# Tuning a nanobody against a Pseudonocardiaceae regulatory protein

The surface this nanobody covers is a patch of beta strands and neighbouring loops on a regulatory protein from Pseudonocardiaceae.

Target sequence: MATIKVDITGTRYTVGAAPRPKNDMDGRQRTDRQTGTPLFTTQLVKVDAEGAEILTITTPGAPQVEQGAEVRPVGLVAIPWQQGQRAGVAFKADRIEPAHAQASKAS

Starting nanobody (VHH): EVQLVESGGGLVQPGGSLTLSCAASGFTISFNLLAWYRQAPGKKRELVAFILDDGFARYMDSVKGRFTISRDNAKNSVYLQMNSLRAEDTAVYYCAATNLQTQRRSWGQGTLVTVSS

Co-folded model of the target and the binder:
Amino acid sequence: MATIKVDITGTRYTVGAAPRPKNDMDGRQRTDRQTGTPLFTTQLVKVDAEGAEILTITTPGAPQVEQGAEVRPVGLVAIPWQQGQRAGVAFKADRIEPAHAQASKAS
Amino acid sequence: EVQLVESGGGLVQPGGSLTLSCAASGFTISFNLLAWYRQAPGKKRELVAFILDDGFARYMDSVKGRFTISRDNAKNSVYLQMNSLRAEDTAVYYCAATNLQTQRRSWGQGTLVTVSS
């Protein structure tokens, strides 16, 4: 499966819903296969010149962010998937951090 | 049948006010991001404002301080209060609903707002 780096330049992200455990069908929290770190999903509202979209982003560990915070997803990638006739895109990031406080160097 | 129907558009003088309404049918707006977009002649459609299911709202810079988005889940409706209107606000205004669980988006057919002296 191709992993596609996402350029976040010119895009603003606002937390739409606080981070939640990423659960399987049985309600058990999924973990990163390599590290065992619990996975979380965070709903972001992505806003750019084209409009507002919802992105649900998986991270290892829970980002320390609340609804309404402007944030920056670090290491954001898109992972296209297909199961039979169904297709979609999964998103993951290394972390999600506040856009205005304690921000890393822009790059 | 899922529908969004805008109303309240019309001709208004610069500096005037107008309230747009958007009524949803065939689904409840309770678990939706609701938004207003606009498209001026010859231009791309642009986001104006959005509002989440709990009332959290954001505005594009061009309308911040002049426009207010609101929702009334009991009436299954979303509104846009437009104040201090300018000629550049002239556009067809569309409401949109994005289901927060499925991410599917539905559009209305639009209502024309003309700001002219």

Each candidate adds one mutation to the running best and is compared with it. Mutations are always in the binder, and residues are numbered sequentially along each chain, not by an antibody scheme. All structures and binding outcomes here are computed, not measured.

## The CDR3 loop

The Q103->L mutant is predicted to bind the target about as well as the starting design. This CDR3 mutation trades a polar amide for a hydrophobic side chain, but neither version settles into a reliable position on the target, so there are no contacts to compare. The starting design remains the running best.

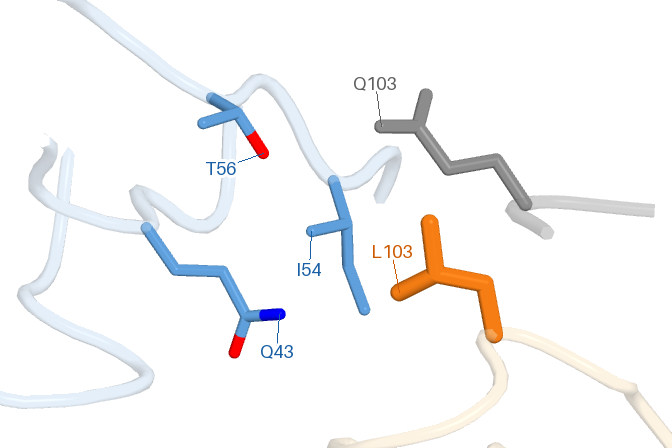
Q103->L is shown with the old side chain in gray, the new one in orange, and target Q43, I54 and T56 in blue. In every panel, a dashed line is a polar contact in that particular model; some don't hold up in repeat predictions, and the text doesn't count them.

The binder is altered by L100->F, and its predicted grip on the target tightens greatly. With leucine at this CDR3 position, the nanobody has no dependable placement. With phenylalanine it docks, and the ring rests against target I54. A broad aromatic face probably covers this hydrophobic strand residue better than leucine can. This candidate becomes the running best.

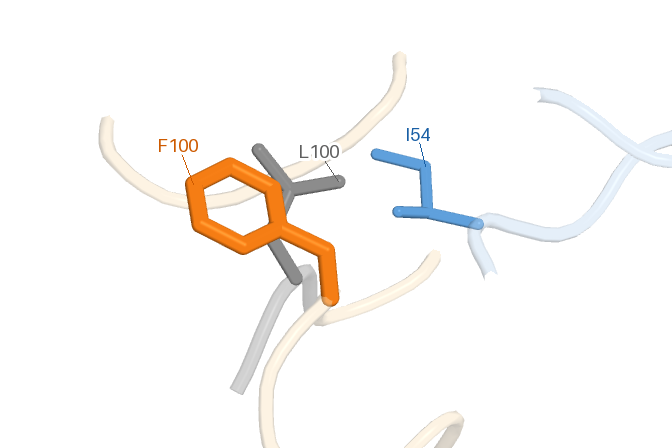
L100->F is shown beside target I54, with the old binder laid onto the new pose.

## CDR2 and neighbouring CDR1

As a result of F50->V, much of the predicted affinity is lost. In the running best, F50 of CDR2 lies against target V45; with valine, the binder can no longer be placed with confidence. Valine is still hydrophobic, but it may be too short to reach across to the target strand. F50 stays.

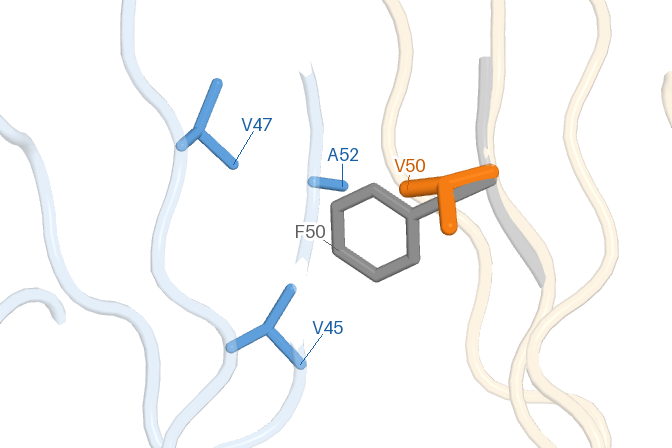
F50->V is overlaid on the earlier pose, with target V45, V47 and A52.

The F50->M mutant is expected to bind far less avidly than the running best. Methionine is longer than valine, yet it too leaves the binder without a settled pose, where phenylalanine meets target V45. Taken together, these mutations suggest that the site needs the bulk and flat, rigid shape of a ring as well as hydrophobicity.

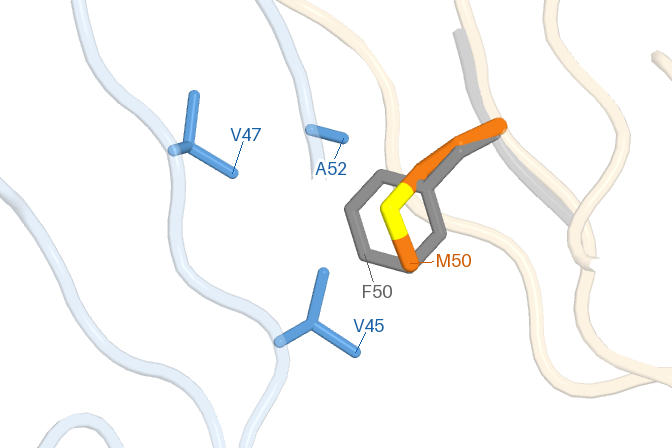
F50->M is overlaid on the earlier pose, with target V45, V47 and A52.

The mutation L52->D loosens the modelled grip sharply. Binder L52, in CDR2, nestles against target G16 and V45, whereas the aspartate variant finds no convincing position. Glycine has no side chain, so it leaves room for a partner to lie close to the strand. Burying a charge there would probably cost more in lost hydration than it returns. L52 is kept.

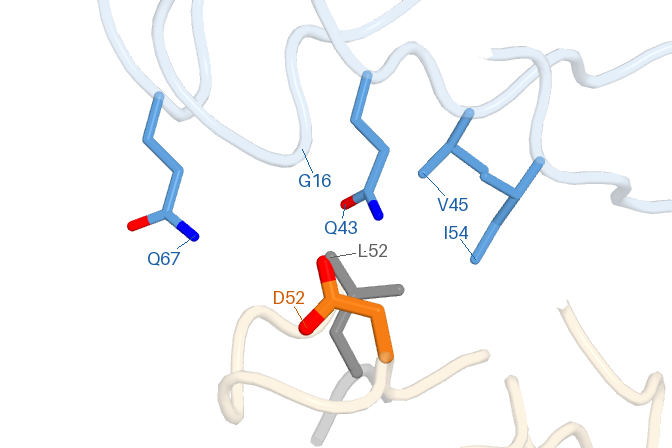
L52->D is superimposed on the earlier pose, among target G16, Q43, V45, I54 and Q67.

With N32->Y, predicted affinity is essentially neither gained nor lost. Neither asparagine nor tyrosine at this CDR1 position keeps up a contact with the target, so the added ring appears to have nothing to work with. The running best retains N32.

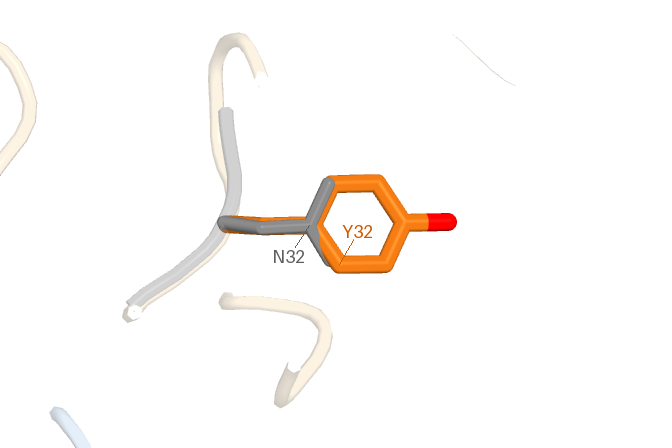
N32->Y is shown with no target residue close enough to be drawn.

The L52->Q mutant is predicted to bind much more weakly than the running best. Leucine's packing against target G16 and V45 again gives way to an uncertain placement. Glutamine is neutral, so charge alone cannot account for both results at this position. The likelier common cause is a polar group replacing a well-fitted nonpolar one, and leucine stays.

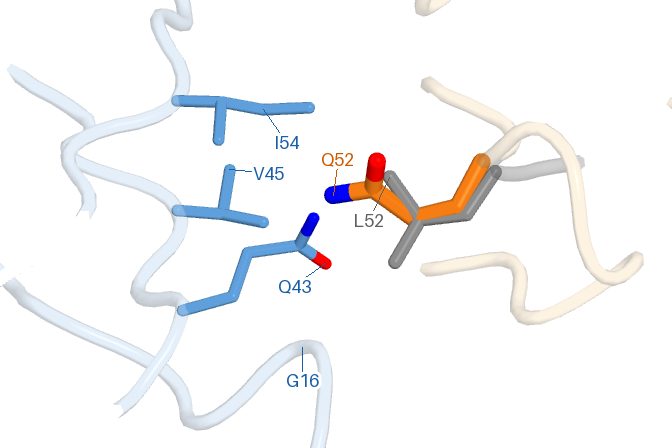
L52->Q is superimposed on the earlier pose, among target G16, Q43, V45 and I54.

## CDR3 and CDR1 around target I54

The binder is altered by R105->Y, and its computed hold becomes far weaker. In the running best, this CDR3 arginine donates a hydrogen bond to the backbone of target E50 and forms a salt bridge with target E53. The tyrosine variant has no trustworthy pose. Tyrosine lacks arginine's positive charge and flexible reach, which plausibly suit this acidic stretch. R105 stays.

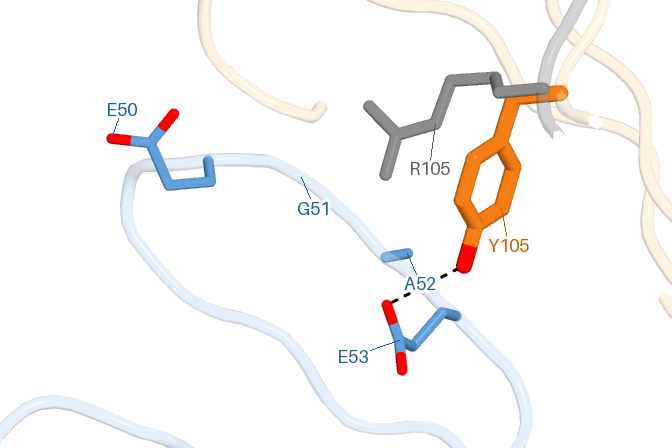
R105->Y is shown with target E50, G51, A52 and E53.

As a result of Q103->L, a great deal of predicted affinity is gained. Glutamine only grazes target I54, while leucine packs against it, adding nonpolar cover to the residue that binder F100 also meets.

The interface shifts elsewhere too. Binder F50 gains target T14 and V47, binder L52 exchanges target V45 for Q67, and binder F56 loses target T14 and Q67. The same mutation made little difference in the starting design, which suggests that L103 helps only once F100 has established a pose. A neutral result can therefore depend on its background. The running best now carries both F100 and L103.

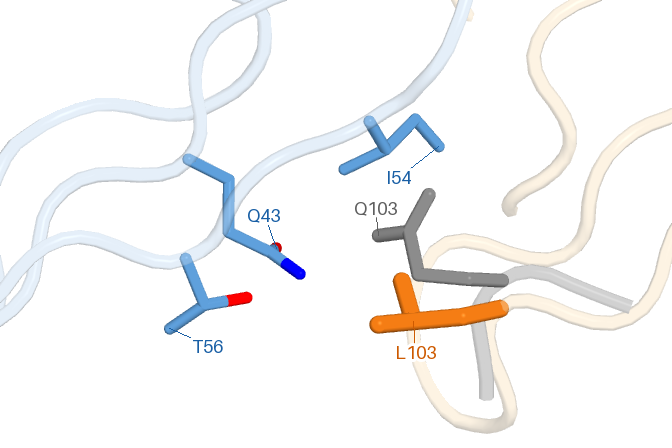
Q103->L is shown with target Q43, I54 and T56, the old binder being laid onto the new pose.

The L33->Y mutant is expected to bind far less avidly than the running best. Binder L33, in CDR1, sits against target V45 and I54. The tyrosine variant docks differently, touching target M25 and hydrogen bonding to target R30. The larger side chain probably cannot fit where leucine does, and the new contacts do not appear to make up for the old ones. L33 is retained.

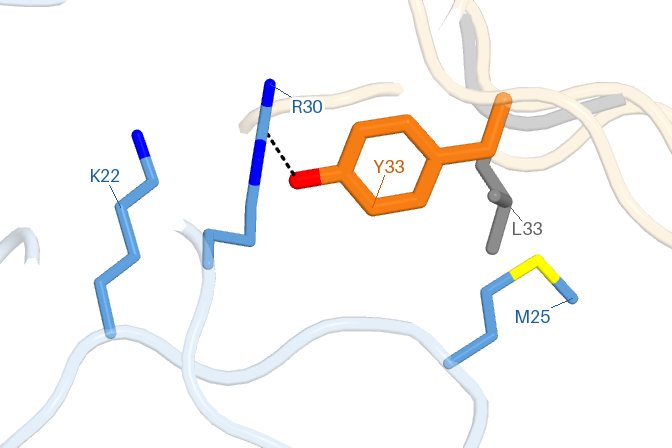
L33->Y is shown with target K22, M25 and R30, the old binder being laid onto the new pose.

## The target's Q67 loop and the adjoining strands

The mutation D53->L leaves the predicted grip about as it was. This CDR2 aspartate hydrogen bonds to target Q67, which leucine only brushes. The bond seems to be worth little, perhaps because water can satisfy the same groups. D53 remains in the running best.

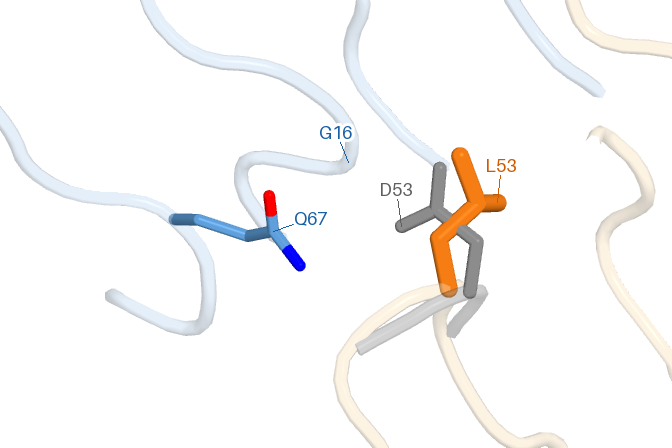
D53->L is shown beside target G16 and Q67.

With F50->V, predicted affinity falls steeply. The binder's ring now spans target T14, V45 and V47, and shrinking it to valine once more leaves no reliable pose. The added CDR3 packing apparently cannot replace what F50 supplies, so the ring stays.

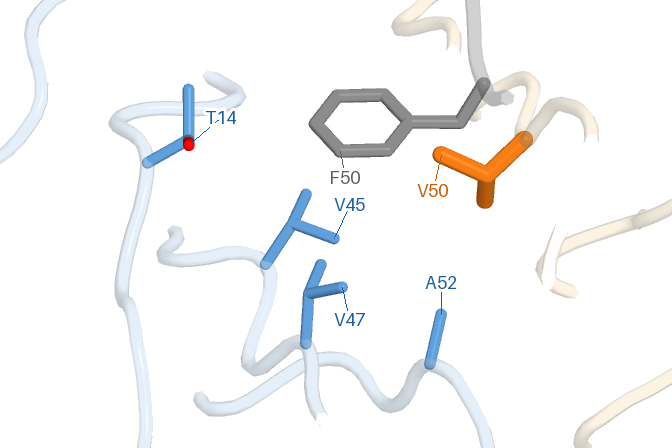
F50->V is shown with target T14, V45, V47 and A52.

The L103->R mutant is predicted to bind less avidly than the running best. Arginine still lies against target I54, as leucine does, and adds a hydrogen bond to target T56. The contacts alone do not explain the loss, though the bond may fail to repay the cost of partly burying a charge. L103 is kept.

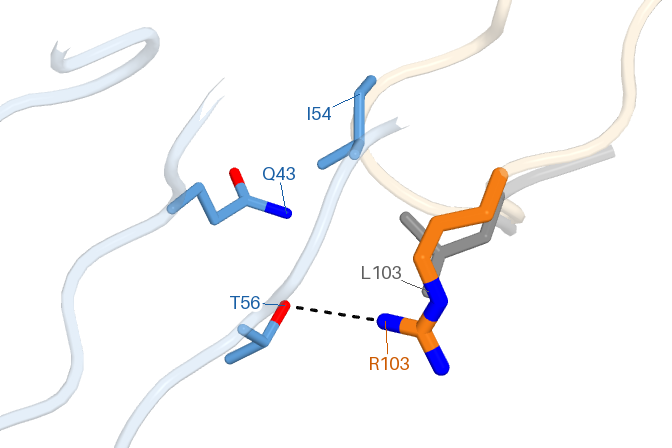
L103->R is shown with target Q43, I54 and T56.

The binder is altered by R58->T, and its modelled grip loosens. This CDR2 arginine hydrogen bonds to target T14 and the backbone of target G68, and forms a salt bridge with target E70, although it also sits near the like charge of target R12. Threonine makes only glancing contact with target T14. Losing the polar network seems to outweigh any relief from repulsion, and R58 stays.

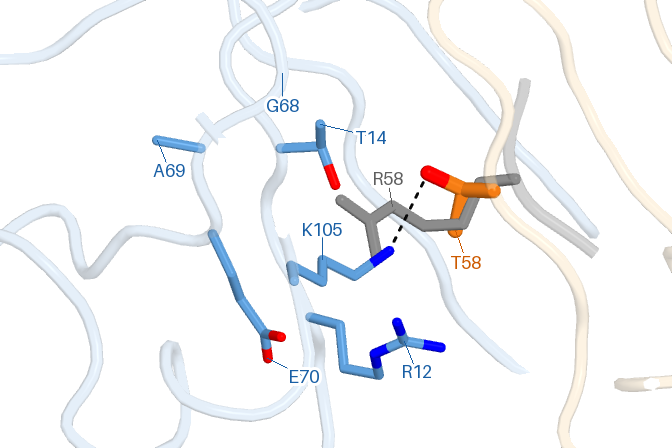
R58->T is shown with target R12, T14, G68, A69, E70 and K105.

As a result of D53->R, computed affinity hardly moves. Aspartate's hydrogen bond to target Q67 is replaced by faint contact with target A17 and Q67. Negative, nonpolar and positive side chains all fare similarly here, which points to a tolerant position at the rim of the interface. The running best is unchanged.

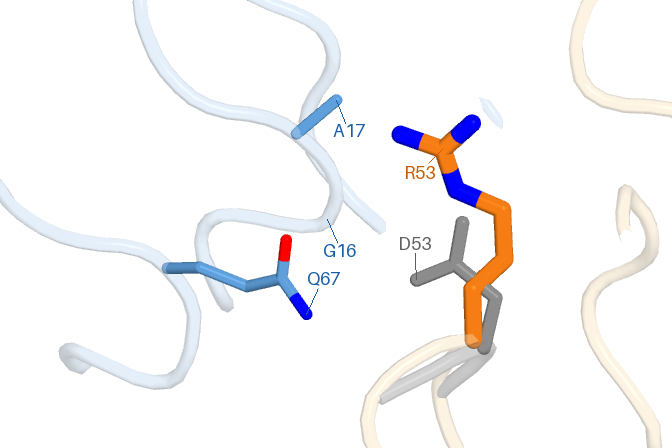
D53->R is shown beside target G16, A17 and Q67.

The D54->N mutant is expected to bind more avidly than the running best. At this CDR2 position, both aspartate and asparagine lean on target Q67 and hydrogen bond to it. Elsewhere, binder R58 loses both its salt bridge with target E70 and its unfavorable closeness to target R12. These changes give no clear reason for the gain, though a neutral amide may be easier to bury than a carboxylate. N54 is carried forward.

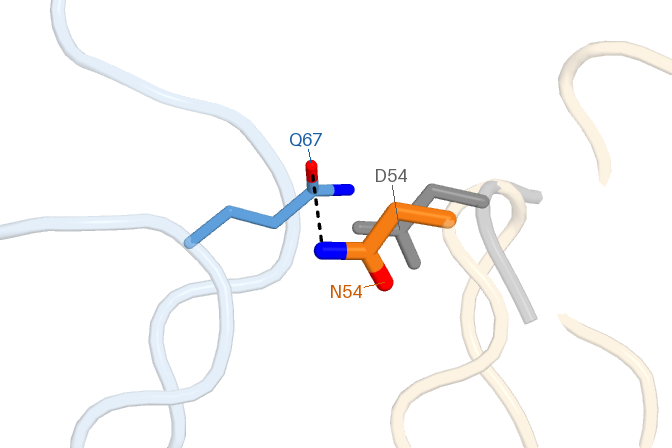
D54->N is shown beside target Q67.

## The base of CDR3

The mutation R104->K keeps the predicted grip much as it was. Neither side chain makes lasting contact with the target, and both are positively charged, so the interface probably sees little difference. R104 stays.

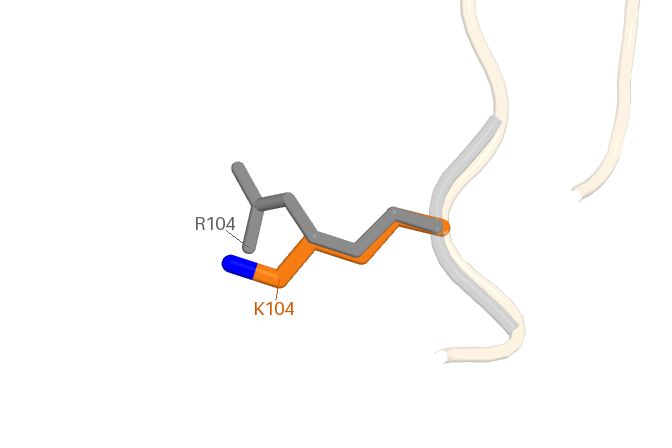
R104->K is shown with no target residue near enough to be drawn.

## The whole interface

The best design overall combines L100->F, Q103->L and D54->N. It has a confidently modelled interface and is predicted to bind far better than the starting nanobody.

Final sequence: EVQLVESGGGLVQPGGSLTLSCAASGFTISFNLLAWYRQAPGKKRELVAFILDNGFARYMDSVKGRFTISRDNAKNSVYLQMNSLRAEDTAVYYCAATNFQTLRRSWGQGTLVTVSS

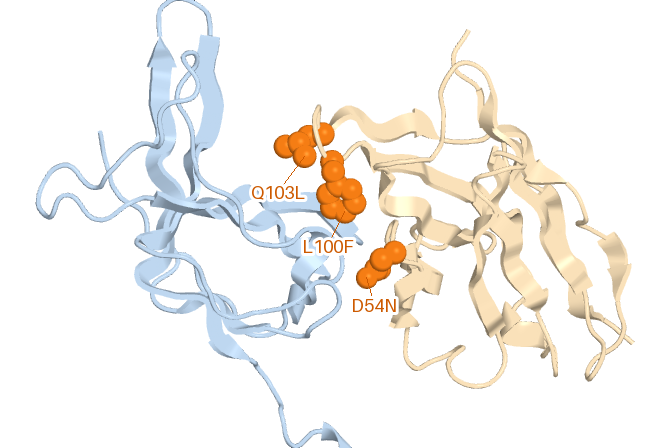
The final complex is shown with the target in pale blue, the binder in pale orange, and the side chains that differ from the start as orange spheres.

## What this target wants from a binder

Above all, the predictions favor well-fitted nonpolar side chains over the target's strands. In CDR3, that means an aromatic F100 against target G16, Q43 and I54, with a backbone hydrogen bond to Q43, and an aliphatic L103 that also covers I54. They likewise favor the binder's F50 ring across target T14, V45 and V47, its L33 against target V45 and I54, and its L52 against target G16 and Q67. Binder framework residues Y37, L47 and M60 extend the contact over target V47, G51 and A52, although no candidate tests them.

Around this core, the favored side chains are polar. Binder R58 reaches target T14 and the G68 backbone, and binder R105 bonds to the backbone of target A52 in the final model. Beside target Q67, the binder's neutral N54 is preferred to aspartate. Binder positions 32, 53 and 104 accept the substitutions tried, with no clear benefit.

The predictions argue against replacing the ring at binder position 50 with a smaller or more flexible side chain, putting a polar group at 52, crowding 33 with tyrosine, placing arginine at 103, or giving up the arginines at 58 and 105.